Mutating an antibody against ribosomal protein bS6

The target is the small ribosomal subunit protein bS6 from the Patescibacteria group, possibly one domain of it: MSIYEFALVLREEAGKSEAELKKIAAEIVSKVKGKITSINSLGLKQLSYPVKKALKGWVLFMEIEAEGSEMKSLDRNLKINDQVLRNLIIKKE

The starting binder is an antibody Fv, numbered sequentially along each chain: VH: QVQLVQSGAEVKKPGASVKVSCKASGYTNVIYVDHWVRQAPGQGLEYMGWIVYEIGRTNYAQKFQGRVTMTRDTSISTVYMEVRRLRSDDTAVYYCATMGQGQNVWGQGTLVTVSS VL: DIVMTQSPSSLSASVGDRVTITCRASQNNDDDLHWYQHEPGKAPKLLIYAADNLYGGVTSRFSGSGSGTDFTLTISTLQPEDFATYYCLQDEFLLQTFGGGTKVDIK

The predicted pose of the binder on its target:
Amino acid sequence: MSIYEFALVLREEAGKSEAELKKIAAEIVSKVKGKITSINSLGLKQLSYPVKKALKGWVLFMEIEAEGSEMKSLDRNLKINDQVLRNLIIKKE
Amino acid sequence: QVQLVQSGAEVKKPGASVKVSCKASGYTNVIYVDHWVRQAPGQGLEYMGWIVYEIGRTNYAQKFQGRVTMTRDTSISTVYMEVRRLRSDDTAVYYCATMGQGQNVWGQGTLVTVSS
Amino acid sequence: DIVMTQSPSSLSASVGDRVTITCRASQNNDDDLHWYQHEPGKAPKLLIYAADNLYGGVTSRFSGSGSGTDFTLTISTLQPEDFATYYCLQDEFLLQTFGGGTKVDIK
């Protein structure tokens, strides 16, 4: 088990509220048997350039505990998810 | 495509601080990670740490923990790297970069000279 | 923490030689290893990313191989412009570690 920082940018259409977007993030993390230790929404942000033709996105930032092998699978799966504009996974020391 | 432009060379005395800026021009990703690397004369590349531009989260290599602070100003697309309590062995060229995973955008480097 | 062991630390070779440089990671790194060329006074230059992918615009004389813990950079036919120091960089979810470098001198 290691600690990761995990950022998601979701399509505006992925949810209607920060609470709904946090549930989506929780579902994503649960699929890799991870545990969310903190989660913050930065809200719906105007993007500095279009991403997959989207001009806005919900920005979520989390700290999670997970196995490293599961996190590589997560990273791969998120890159092909149509609701996910960007993701970032950062391993803490 | 992004370009990274760093502030100019600096000369400092031991014990002082230096703050190097790195301005991104062009489009950056919504989640932009700015890395800092230095090279002292006659030494290899030394990784210092990173900052996630959008949220201000940082991670510092153990050698620099407690002496380095990275911050950003989102209004001007700029990150800052500050080294405090400078020593003569902090003399180096300091680079900001987006790197790894097929990314290769580097600032031009900033020479910081620490001499009495 | 991952330790990167790069070898050799230096070598001398002639134009036309095949040069091989290795990095060994202390832990399984899958293919999250990148190769850089560095000339004094210039920013580092990416050659190979994700173990074996040639970065755009880089000459095909450079190639990378390996996975897990053992990685190799190969210069098939050394040219005068290849005189430089080469670094591997391990990147596991932005946990970055450079190897010690390999200085390539032309005989």

The site centers on the target's strands, where Val9, Phe61, Leu88 and Ile90 offer a hydrophobic surface bordered by Glu5, Arg86 and Lys91. A helix carrying Lys72 and a loop carrying Ser48 and Tyr49 lie alongside. Nobody has measured binding here; every structure and outcome comes from a predictive model. Each step is compared with the baseline, the best design so far.

1. What happens with heavy-chain Arg57 to Leu and light-chain Phe93 to Leu? Prediction: the pair is computed to be unfavorable. The CDR-L3 phenylalanine normally packs against target Tyr4, Met71, Lys72 and Ile89 through Lys91, while the CDR-H2 arginine only grazes target Glu5 and Phe61. The variant has no reliable placement. A smaller leucine may fill the ring's space poorly, but either mutation could be responsible.

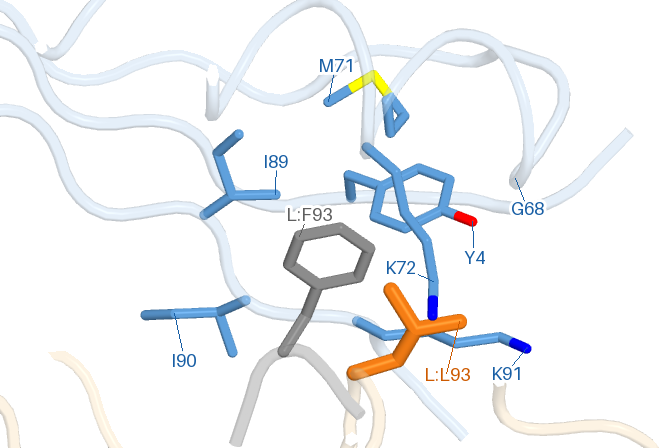
Light-chain Phe93 to Leu, overlaid on the earlier pose near target Tyr4, Met71 and Lys91, with the old side chain gray, the new one orange and target residues blue. In every panel, a dashed line is a polar contact in that particular model; a bond that most other predictions lack is treated as absent in the text.

2. How does heavy-chain Arg57 to Val fare alone? Prediction: it is disfavored by the calculation. The model cannot settle on a binding mode, although the arginine's contacts were faint. Its long, positive side chain may matter near acidic target Glu5, and valine offers neither reach nor charge.

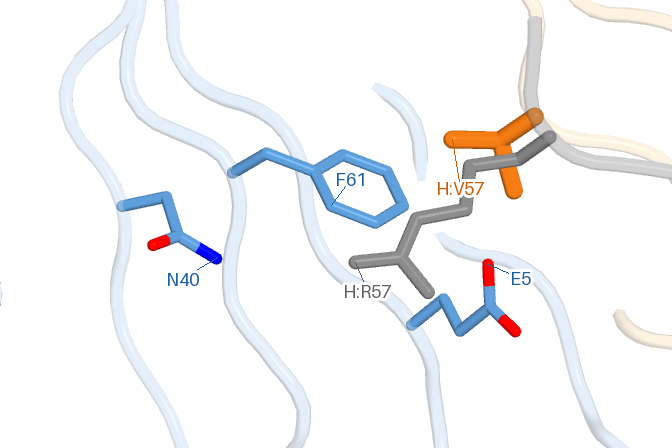
Heavy-chain Arg57 to Val, overlaid on the earlier pose near target Glu5 and Phe61.

3. What about heavy-chain Ile55 to Val with light-chain Leu94 to Asn? Prediction: the variant is inferior by the score. In the baseline, the isoleucine rests on target Phe61 and the leucine on target Leu88 and Ile90. Shortening one and making the other polar plausibly weakens hydrophobic packing, though the resulting complex is too uncertain to show it.

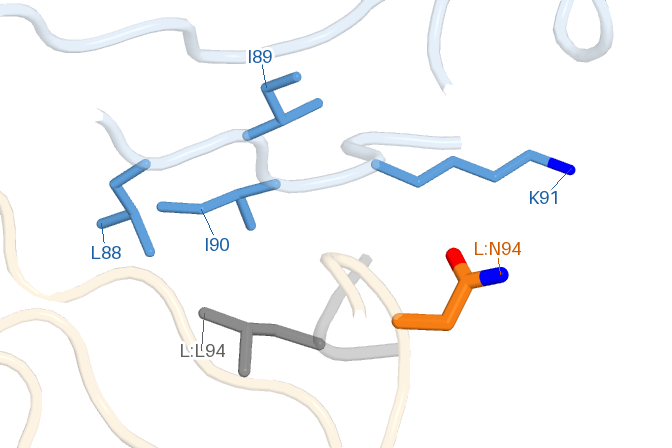
Light-chain Leu94 to Asn, with target Leu88 and Ile90.

4. Does it help to combine heavy-chain Glu54 to Asp with light-chain Glu92 to Lys? Prediction: the calculation disfavors this, and the starting design stays. Heavy-chain Glu54 has no stable contact, whereas light-chain Glu92 forms a salt bridge with target Lys91. Reversing that charge could introduce repulsion, but no dependable structure emerges to check the idea.

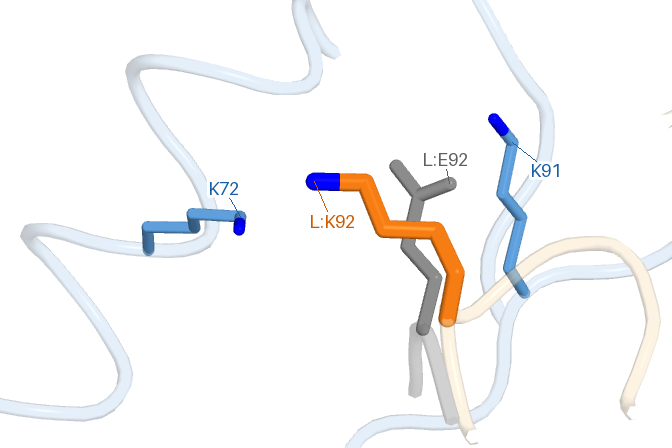
Light-chain Glu92 to Lys, overlaid on the earlier pose near target Lys72 and Lys91.

5. What follows from light-chain Glu92 to Asp and Leu94 to Val? Prediction: together they are computed to be unfavorable. Each keeps its chemistry but loses a carbon, perhaps shortening the reach toward target Lys91 and toward target Leu88 and Ile90, respectively. The docking becomes uncertain, so even conservative mutations can be costly in combination.

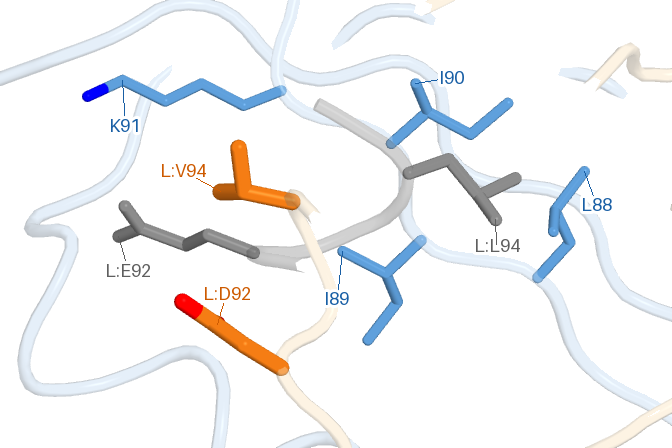
Light-chain Leu94 to Val and Glu92 to Asp, with target Leu88, Ile90 and Lys91.

6. Suppose we make heavy-chain Asn29 to Tyr and light-chain Phe93 to Lys? Prediction: by the score, this is inferior to the baseline. The CDR-H1 asparagine has no lasting contact, but the phenylalanine is extensively packed. Lysine would put a positive charge beside target Lys72 and Lys91, which may explain why no convincing arrangement is found.

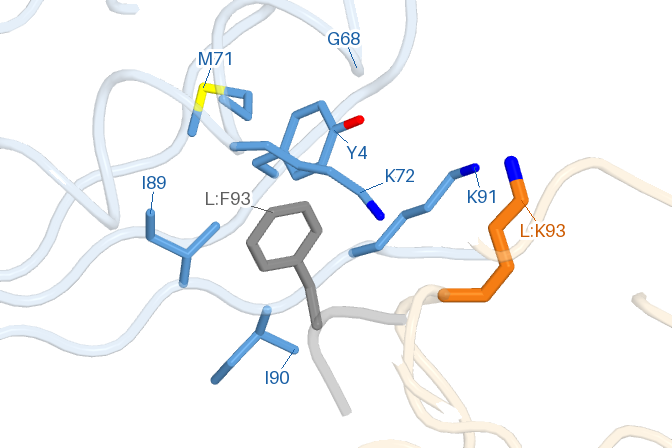
Light-chain Phe93 to Lys, overlaid on the earlier pose near target Tyr4, Lys72 and Lys91.

7. What is the effect of light-chain Asn29 to Leu with Leu94 to Gly? Prediction: the pair is computed to be roughly neutral and is not kept. Light-chain position 29 makes no regular contact either way. The glycine gives up packing on target Leu88 and Ile90 and merely brushes target Lys91 through Glu93. Heavy-chain Val30, Val33 and Trp50 gain contacts, while heavy-chain Val52 and light-chain Leu95 lose theirs. This rearrangement may compensate for the missing side chain.

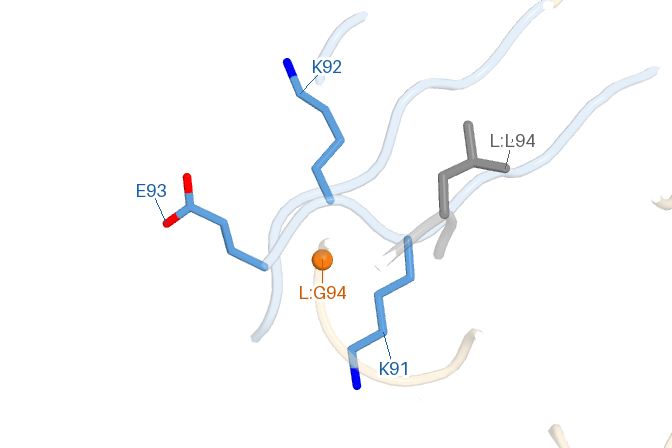
Light-chain Leu94 to Gly, with the old binder overlaid on the new pose near target Lys91, Lys92 and Glu93.

8. What does light-chain Leu95 to Arg do? Prediction: it is favored by the calculation and becomes the baseline. The leucine packed on target Lys91; the arginine only skims target Lys91, Lys92 and Glu93. Elsewhere, heavy-chain Arg57 now packs on target Glu5. A positive charge near target Glu93 may help, but such light contacts do not fully explain the gain.

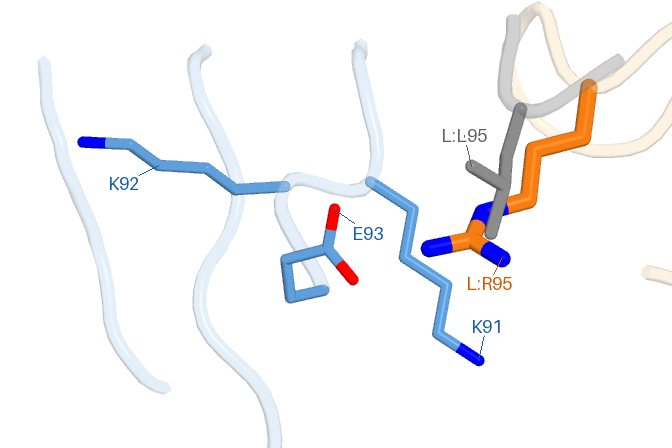
Light-chain Leu95 to Arg, with target Lys91, Lys92 and Glu93.

9. Where do light-chain Asp30 to Glu and Leu94 to Arg take us? Prediction: to a design that is inferior by the score, so neither is kept. Either acid in CDR-L1 packs on target Lys72. The arginine keeps contact with target Leu88 but loses Ile90, and its charge may sit poorly on that nonpolar patch.

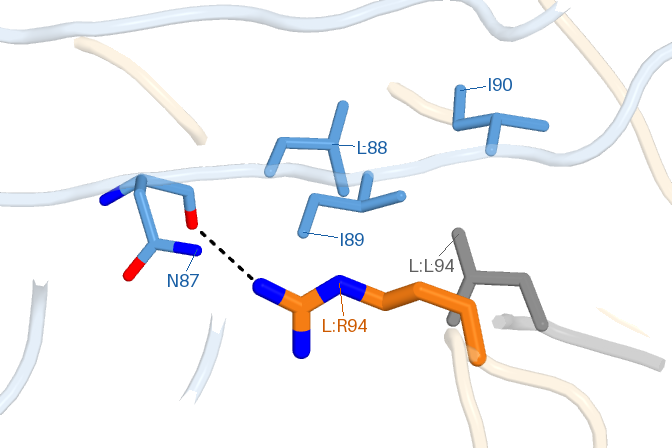
Light-chain Leu94 to Arg, with target Leu88 and Ile90.

10. What if light-chain Asp30 to Glu accompanies light-chain Arg95 to Tyr? Prediction: this is computed to be strongly unfavorable. The baseline's contacts with target Lys72 and the Lys91 to Glu93 stretch give way to an unresolved binding mode. Tyrosine, like the original leucine, lacks a positive charge, which may matter beside target Glu93.

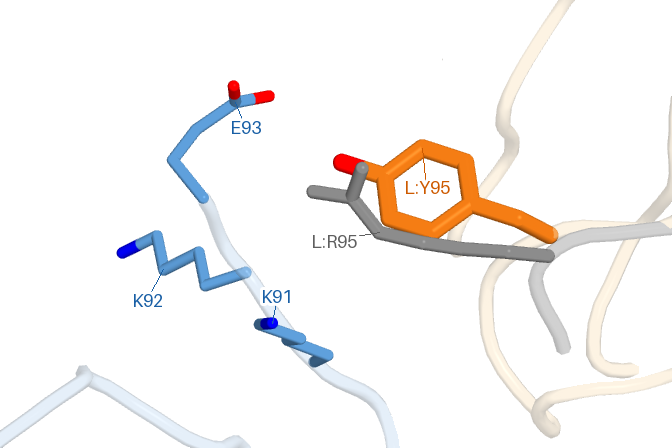
Light-chain Arg95 to Tyr, overlaid on the earlier pose near target Lys91, Lys92 and Glu93.

11. And heavy-chain Ile31 to Leu with light-chain Asp30 to Glu? Prediction: the calculation favors the pair, and both enter the baseline. The CDR-H1 leucine keeps packing on target Ala7 and Val9 but loses the contact with target Leu88 and a hydrogen bond from its backbone to target Arg86. The glutamate still lies against target Lys72. These contacts do not explain the improvement, though it suggests that the glutamate's partners caused the losses in steps 9 and 10.

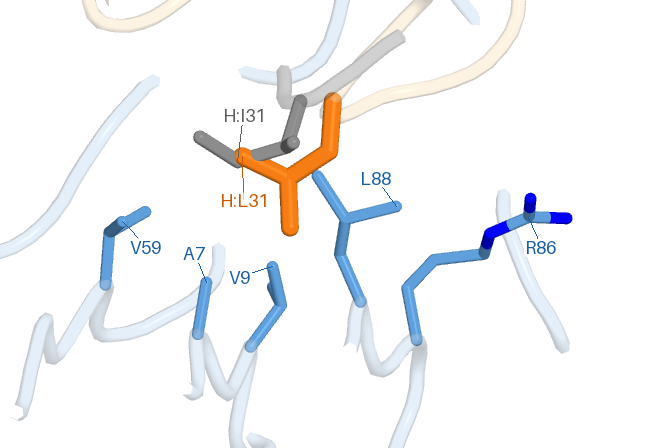
Heavy-chain Ile31 to Leu, with target Ala7, Val9, Arg86 and Leu88.

12. How do heavy-chain Thr28 to Leu and Gly100 to Glu compare? Prediction: the variant is superior by the score, and both are carried forward. Where the threonine just touched target Ser48 and Tyr49, the leucine's backbone hydrogen-bonds to Ser48. In CDR-H3, the glutamate adds a salt bridge to target Arg86 where glycine had no consistent contact. The backbones of heavy-chain Val30 and Leu31 also gain hydrogen bonds to that arginine, although Leu31 leaves target Ala7. This polar network plausibly outweighs the lost packing.

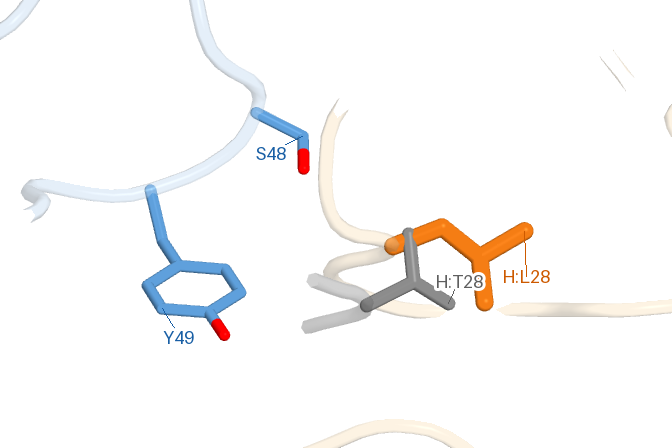
Heavy-chain Thr28 to Leu, with target Ser48 and Tyr49.

13. What comes of heavy-chain Tyr27 to Phe and Arg57 to Tyr? Prediction: they are heavily disfavored by the calculation and are dropped. Without the hydroxyl, heavy-chain residue 27 keeps target Tyr49 but loses Ser48. The new tyrosine packs on target Glu5 and Ile90, and heavy-chain Leu31 regains target Ala7, but the arginine's salt bridge to target Glu5 is gone. As in step 2, the charge seems important, though both mutations may contribute.

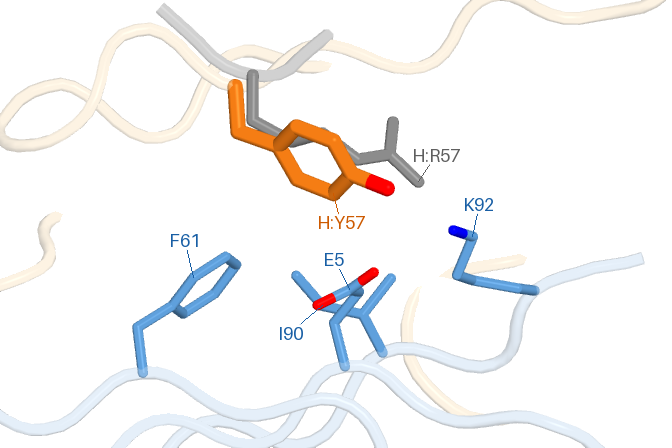
Heavy-chain Arg57 to Tyr, with target Glu5 and Ile90.

14. What about heavy-chain Val30 to Ile with light-chain Glu30 to Asp? Prediction: the combination is computed to be favorable and replaces the baseline. Isoleucine retains valine's packing on target Val9 and Leu47 and its backbone hydrogen bond to target Arg86, and now packs on that arginine too. The restored aspartate trades a salt bridge with target Arg76 for one with Lys72. Fuller packing or the new charge pairing could account for the gain.

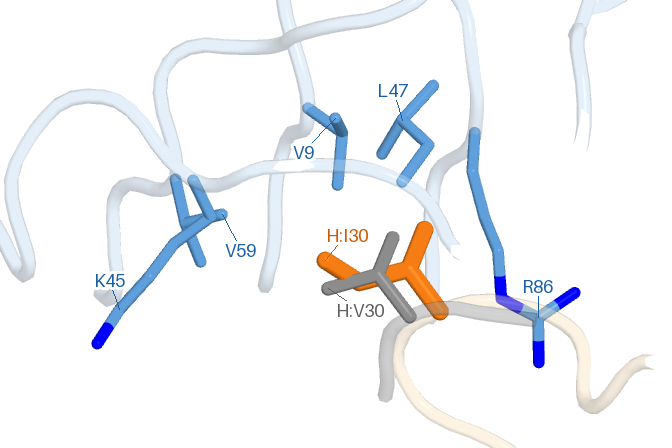
Heavy-chain Val30 to Ile, with target Val9, Leu47 and Arg86.

15. What results from heavy-chain Val52 to Ile and light-chain Glu92 to His? Prediction: the score rates this superior, and both are kept. The isoleucine stays on target Leu88, while heavy-chain Leu31 gains target Val59 and Leu88. Histidine gives up the salt bridge to target Lys91 and finds no stable partner, so that bridge appears dispensable here. Light-chain Asp31 takes over from Asp30 in pairing with target Lys72. Better hydrophobic packing may be the benefit, but neither mutation is tested alone.

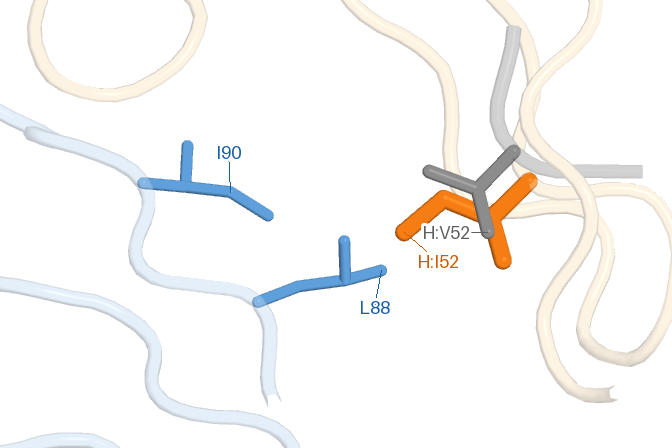
Heavy-chain Val52 to Ile, with target Leu88 and Ile90.

The design from step 15 is the best overall, far superior to the start by the score and with a confidently modelled interface: VH: QVQLVQSGAEVKKPGASVKVSCKASGYLNILYVDHWVRQAPGQGLEYMGWIIYEIGRTNYAQKFQGRVTMTRDTSISTVYMEVRRLRSDDTAVYYCATMEQGQNVWGQGTLVTVSS VL: DIVMTQSPSSLSASVGDRVTITCRASQNNDDDLHWYQHEPGKAPKLLIYAADNLYGGVTSRFSGSGSGTDFTLTISTLQPEDFATYYCLQDHFLRQTFGGGTKVDIK

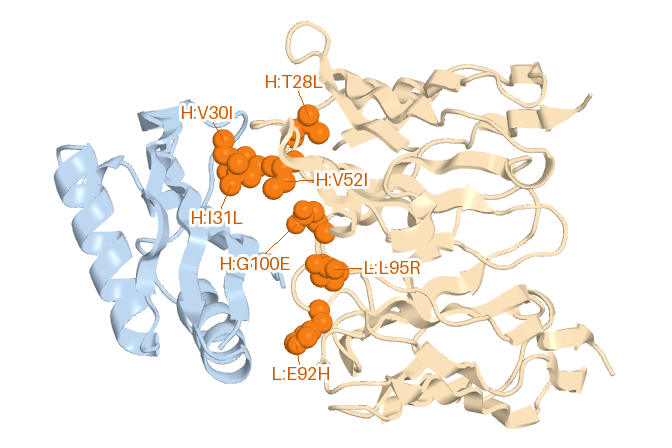
The final complex, with the target pale blue, the binder pale orange and side chains that differ from the start as orange spheres.

What does this target want? The predictions favor aliphatic side chains at heavy-chain 30, 31, 33, 52 and 55, covering target Val9, Leu47, Val59, Phe61 and Leu88. Heavy-chain Trp50 and light-chain Leu94 cover target Ile90. They also favor retaining two aromatic rings: heavy-chain Tyr27 against target Ser48 and Tyr49, and light-chain Phe93 among target Tyr4, Met71 and Lys72, with its backbone hydrogen-bonded to that of target Lys91.

Around this core, the predictions favor complementary charges. Heavy-chain Glu100 meets target Arg86, which the CDR-H1 backbone also holds, and the aspartates at light-chain 30 to 32 face target Lys72. Heavy-chain Arg57 pairs with target Glu5, and light-chain Arg95 with target Glu93. The calculations argue against removing either binder arginine, replacing light-chain Phe93, or putting lysine at light-chain 92 or asparagine, valine or arginine at light-chain 94, although most of that evidence comes from paired mutations.